# Nanobody substitutions against a Bacillota nuclease-domain protein

The target is the Phage-Barnase-EndoU-ColicinE5/D-RelE like nuclease 3 domain-containing protein from Bacillota.

Target sequence: MQIVGSLSENIINLFNLSYEKDSKILLTKDRKKHMLKHKNEFSDFEKTYSRIDEIIQNPDFVGMHPSGESIEFIKRLDETVLVAVRLNKNLNVKTMYVISETKLNNYVKSGRTKKIVL

Starting nanobody sequence: QWQLVESGGGLVQAGGSLRLSCTASGFTFRIDAMGWYRQTAGNEREWVAFIDDFGDTYYADSVKGRFTISRDNAKNTVYLQMNSLKPEDTAVYYCAAIQYEVTVVGYEMTIYWGQGTPVTVSS

A model of the two together, with the target as the first chain:
Amino acid sequence: MQIVGSLSENIINLFNLSYEKDSKILLTKDRKKHMLKHKNEFSDFEKTYSRIDEIIQNPDFVGMHPSGESIEFIKRLDETVLVAVRLNKNLNVKTMYVISETKLNNYVKSGRTKKIVL
Amino acid sequence: QWQLVESGGGLVQAGGSLRLSCTASGFTFRIDAMGWYRQTAGNEREWVAFIDDFGDTYYADSVKGRFTISRDNAKNTVYLQMNSLKPEDTAVYYCAAIQYEVTVVGYEMTIYWGQGTPVTVSS
Repeated sequence: MQIVGSLSENIINLFNLSYEKDSKILLTKDRKKHMLKHKNEFSDFEKTYSRIDEIIQNPDFVGMHPSGESIEFIKRLDETVLVAVRLNKNLNVKTMYVISETKLNNYVKSGRTKKIVL
Repeated sequence: QWQLVESGGGLVQAGGSLRLSCTASGFTFRIDAMGWYRQTAGNEREWVAFIDDFGDTYYADSVKGRFTISRDNAKNTVYLQMNSLKPEDTAVYYCAAIQYEVTVVGYEMTIYWGQGTPVTVSS
């Protein structure tokens, strides 16, 4: 189990979340096994996996799954990568996968996903 | 005044199938996704499946491969085809409409609920 980031005050306020500032986001090794279902979507899965902390800490976009169960950190790397974090007591990374630019644009249009402006 | 009207619930034997329908009407604002939750007595509602305005579908792990969500935009209706039903699928099924709202201070996800349709799967 490792800490891969924390919820910033900006993200908490933006999505009206009920977490304390800097609540830790956790990644367990068992989650890597689930992410490997998506391995063929990546040009270099291991490289991107090693950058999960970067995706969470400096996302280009943040969104919310329709179920309300997870927040979605999105960053344009070699591919556009989505890291889903469960909004549970422990804030666990759920999965990681690639999304198309068409899907990203649709998510922004619908309001599901917000661009992060620094 | 908006409405979400569910139909198709009932009693079915294990291994059987049901098709739930939900028709949306009277919404004066954009609905970004529609789908289903279910609730058993003494438990919180759990999500089952969603379909968004772009046709992307989402399923809870417990129903993947057995349930299929679809949408008829001409009728503003979402369907949940439930196959290979198990006694564990017994619940009240609620249609849900999802709106993502942008506020001055942030962003909210609002869920609009139907009245629910009971499904009982007997062994």

All structures and changes in binding described here are computed predictions, not experimental observations.

## Step 1: I111->K

The CDR3 substitution I111->K is favored by the calculation. The starting nanobody cannot be placed reliably on the target, whereas this variant can. The lysine only grazes target S67, so direct contact explains little. The variant becomes the template, the best design so far, on which further substitutions are made.

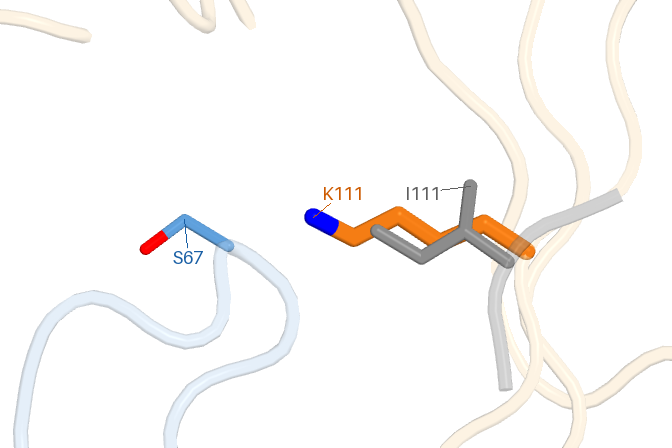
Binder I111->K near target S67, with the old side chain in gray, the new one in orange and target residues in blue. Dashes in these pictures mark polar contacts in a single prediction; the description keeps to bonds found in a majority of the models.

## Step 2: Y107->L

Y107->L, also in CDR3, leaves the prediction essentially unchanged. Leucine keeps the backbone hydrogen bond to target L14 and packing against F15 and R112, while trading packing on L14 and M64 for G111. A large aliphatic side chain can apparently stand in for the ring here. The template keeps tyrosine.

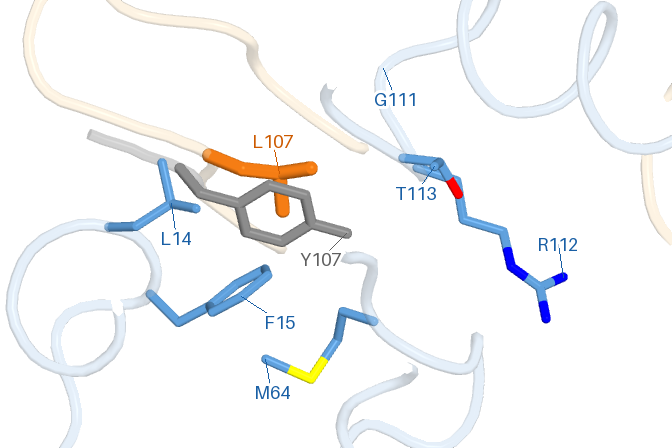
Binder Y107->L among target L14, F15, M64, G111 and R112.

## Step 3: Y58->E + G106->S

For Y58->E in CDR2 with G106->S in CDR3, the predicted effect is strongly positive. The tyrosine lay against target H65, P66 and R112, hydrogen-bonding to target Y107 and R112. Glutamate instead forms a hydrogen bond with H65 and a salt bridge with R112. Binder position 106 only brushes target L14 either way, so glutamate is the likelier contributor, although its effect is not isolated. Both substitutions enter the template.

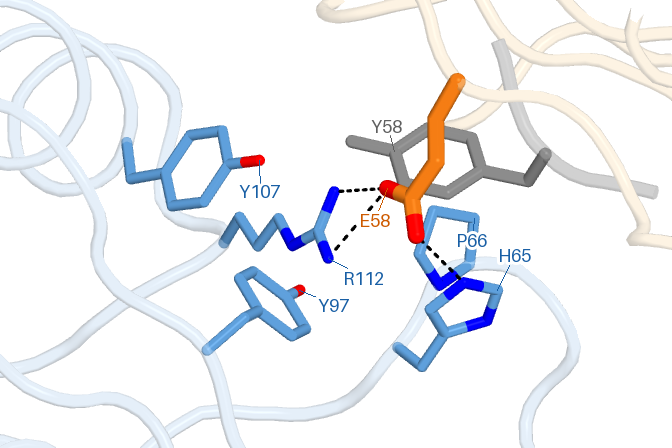
Binder Y58->E beside target H65, P66, Y107 and R112.

## Step 4: E58->Q + K111->T

The calculation is indifferent to E58->Q + K111->T. Glutamine gives up the salt bridge but hydrogen-bonds to target H65, Y107 and R112, suggesting that a neutral polar group can serve in place of the charge. Threonine, like lysine, makes only glancing contact around target P66. The template is unchanged.

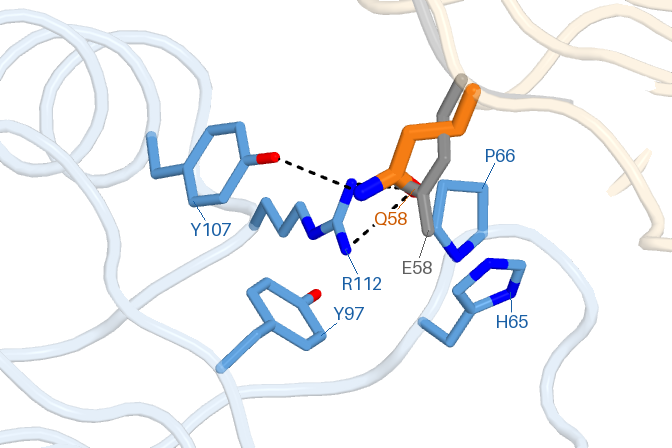
Binder E58->Q with target H65, P66, Y107 and R112.

## Step 5: Y100->D

Y100->D in CDR3 is strongly disfavored and is not kept. The tyrosine rests on target G111 and R112; with aspartate, no dependable binding arrangement emerges. A nearby arginine does not guarantee a good site for an acid: this position seems to need the broad packing surface of a ring.

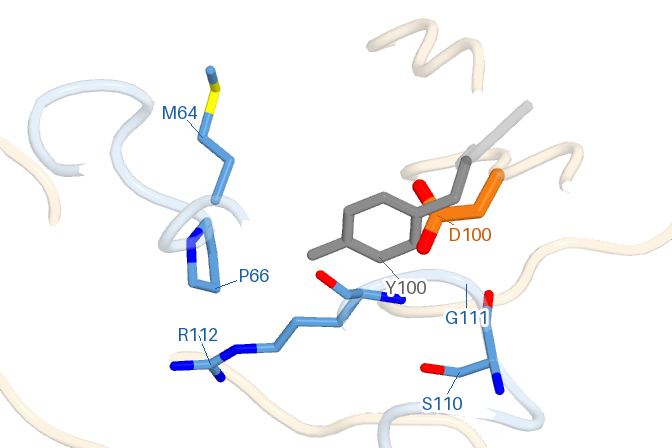
Binder Y100->D, superimposed on the template's pose, near target M64, G111 and R112.

## Step 6: F54->D + Y107->F

Combining F54->D in CDR2 with Y107->F has a negative predicted effect. Aspartate retains packing on target N106 but loses K109. Phenylalanine preserves the tyrosine's packing and adds target K114, yet without the hydroxyl it loses hydrogen bonds to the backbone of M64 and R112. Either loss may matter, though the earlier tolerance of leucine cautions against blaming the hydroxyl. The template stands.

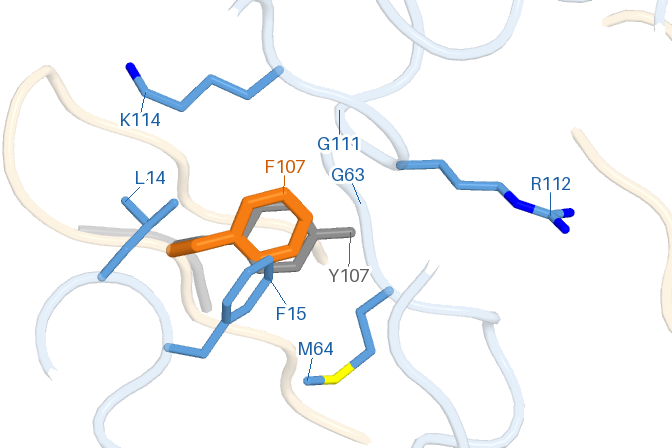
Binder Y107->F among target L14, F15, M64, R112 and K114.

## Step 7: V102->E + V104->G

The CDR3 pair V102->E + V104->G is heavily disfavored by the calculation. Glutamate exchanges packing on target G111 and K114 for a salt bridge with K114. Glycine has no lasting contact, and the backbone hydrogen bonds from binder positions 103 and 104 to K114 disappear. Lost packing, a more flexible loop, or both plausibly outweigh the new charge pair. Neither substitution is kept.

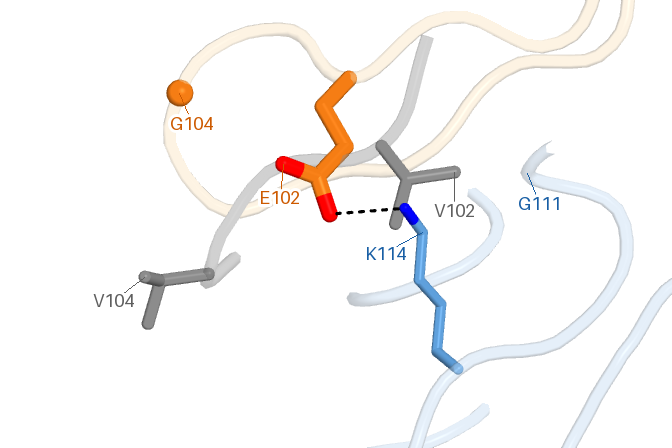
Binder V102->E + V104->G beside target G111 and K114.

## Step 8: E58->Q + Y107->V

With E58->Q + Y107->V, the predicted effect is negative. Valine keeps the backbone bond to target L14 but packs only against F15, and glutamine here bonds only to target H65. Since glutamine is tolerated in step 4, the likelier cause is that valine, shorter than leucine, fills too little of its site. The template is retained.

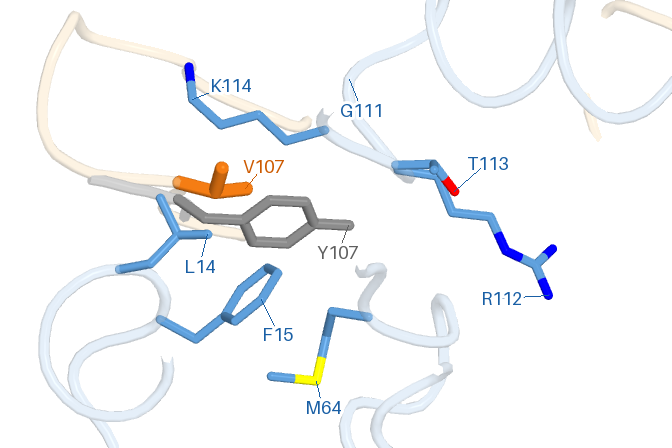
Binder Y107->V with target L14, F15, M64 and R112.

## Step 9: D52->T + V105->S

The calculation disfavors D52->T in CDR2 together with V105->S in CDR3, and both are set aside. Binder position 52 loses a faint contact with target Y107. Position 105, which skimmed target N13 and L14, now skims only L14. These marginal contacts do not explain the result.

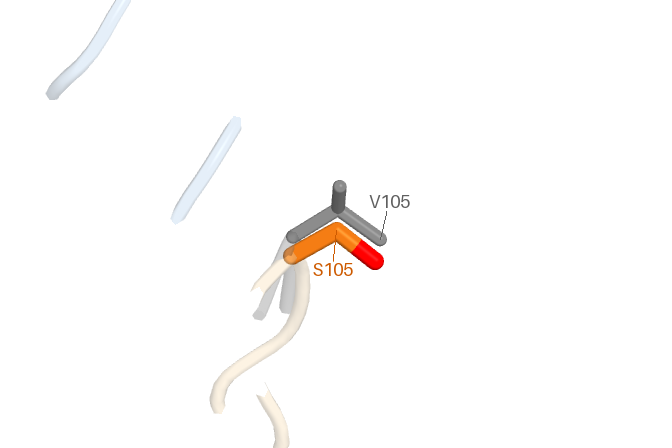
Binder V105->S, with no target residue close enough to be drawn.

## Step 10: Y100->Q + S106->W

Y100->Q + S106->W has a large negative predicted effect and is not adopted. The nanobody again lacks a reliable placement. Removing the ring from target G111 and R112 could be sufficient, as in step 5, although a bulky tryptophan near target L14 may contribute.

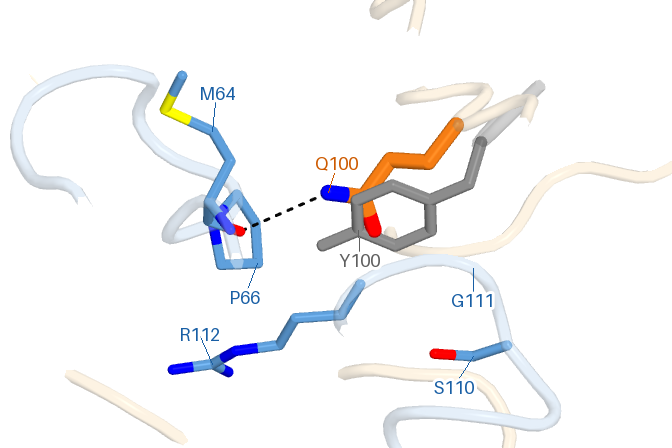
Binder Y100->Q near target M64, P66, G111 and R112.

## Step 11: R30->Q + D56->L

R30->Q in CDR1 with D56->L in CDR2 is disfavored. Glutamine loses the arginine's light contact with target K109. Leucine packs against target K103, where aspartate only grazed K103 and N106. Removing an acid near a lysine may cost more than the packing returns, but the two substitutions cannot be separated. The template stays.

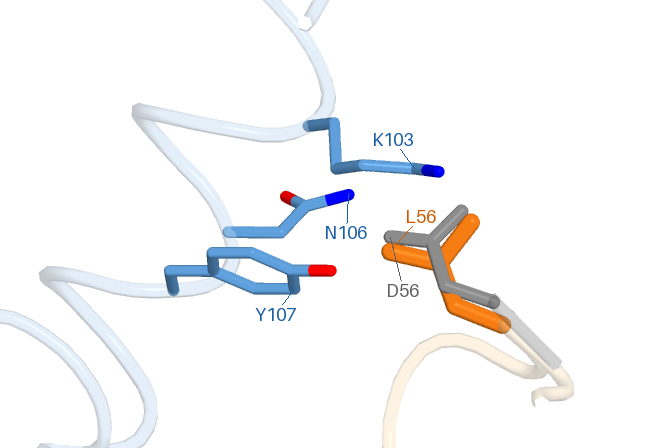
Binder D56->L beside target K103, N106 and Y107.

## Step 12: F50->M + S106->R

The predicted effect of F50->M in CDR2 with S106->R is positive. Methionine lies against target P66 as phenylalanine did, and arginine, like serine, scarcely reaches target L14. Elsewhere, binder M109 gains packing on target H65. The interface may settle more closely around this target loop, but the contacts single out neither substitution. Both join the template.

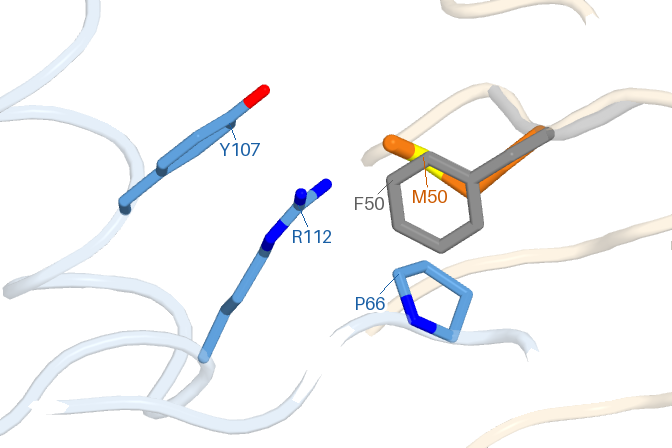
Binder F50->M with target P66, Y107 and R112.

## Step 13: Y100->F + R106->T

Y100->F + R106->T is disfavored by the calculation and is not carried forward. Local contacts change little: phenylalanine still covers target G111 and R112, and threonine brushes L14. However, binder D56, M109 and K111 lose interactions with target N106, H65 and P66, respectively, suggesting an indirect cost from either substitution.

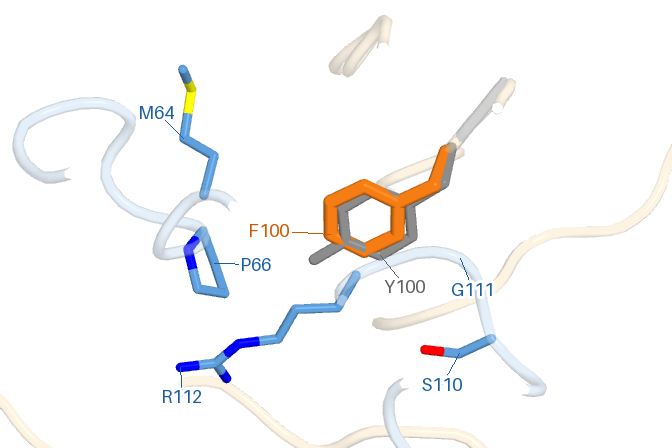
Binder Y100->F near target M64, P66, G111 and R112.

## Step 14: F54->Y + E58->A

For F54->Y + E58->A, the predicted effect is strongly negative. Tyrosine keeps the packing on target N106 and K109 and adds S110. Alanine, however, loses both the hydrogen bond to target H65 and the salt bridge to R112. That loss is the more probable cause, consistent with steps 3 and 4. The template is unaltered.

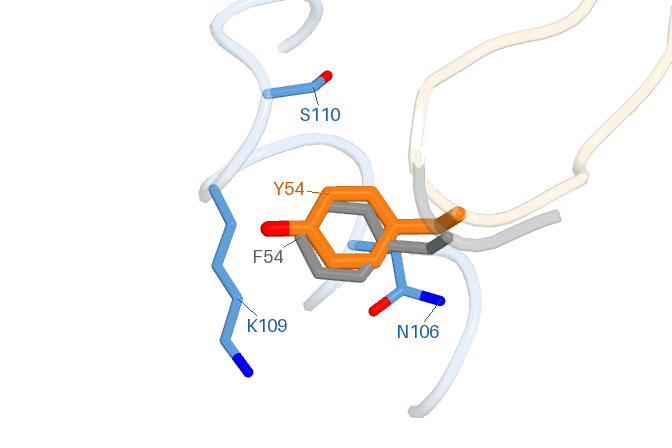
Binder F54->Y beside target N106, K109 and S110.

## Step 15: D32->L

D32->L in CDR1 is disfavored and is left out of the template. Aspartate makes only a faint contact with target S110, and leucine makes no persistent one. So small a difference leaves the cause unclear.

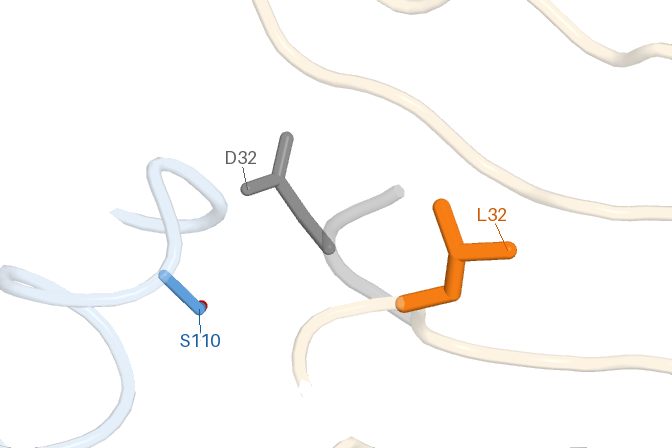
Binder D32->L near target S110.

## The resulting design

The best design is the template from step 12, which the calculation strongly favors over the start. Relative to that sequence, it carries F50->M + Y58->E + G106->R + I111->K, and its interface is predicted with confidence.

Final sequence: QWQLVESGGGLVQAGGSLRLSCTASGFTFRIDAMGWYRQTAGNEREWVAMIDDFGDTEYADSVKGRFTISRDNAKNTVYLQMNSLKPEDTAVYYCAAIQYEVTVVRYEMTKYWGQGTPVTVSS

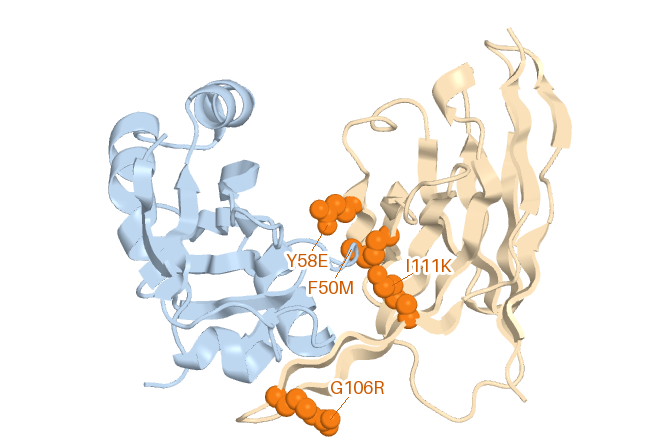
The final complex, with the target in pale blue, the binder in pale orange and side chains that differ from the start as orange spheres.

## What this target wants from a binder

The predictions favor a binder that engages both the target's H65–S67 loop and the region around its R112. Binder position 58 links the two and does best with a polar side chain able to bond to both H65 and R112. Glutamate does this, and glutamine appears able to substitute.

In CDR3, the calculation favors tyrosine at 100, against target G111 and R112, and a large side chain at 107, tyrosine or leucine, against target F15 and R112. It also favors keeping binder V102 and V104 in the stretch that meets target K114. At binder position 111, lysine is preferred to isoleucine, and threonine seems tolerated.

Around this core, binder W47, M50 and M109 pack against the target loop, while binder F54 and D56 meet the helix bearing target K103, N106 and K109. Binder M50 and R106 are supported only as a pair.

The predictions argue against removing the ring at binder position 100, and they disfavor variants with alanine at 58, valine at 107 or glycine at 104, each seen only alongside another substitution. Variants that trade packing for an acid at 54, 100 or 102 also fare worse, even beside a positively charged target residue. Sparse contact is no assurance that a position can be changed freely, as binder D32 illustrates.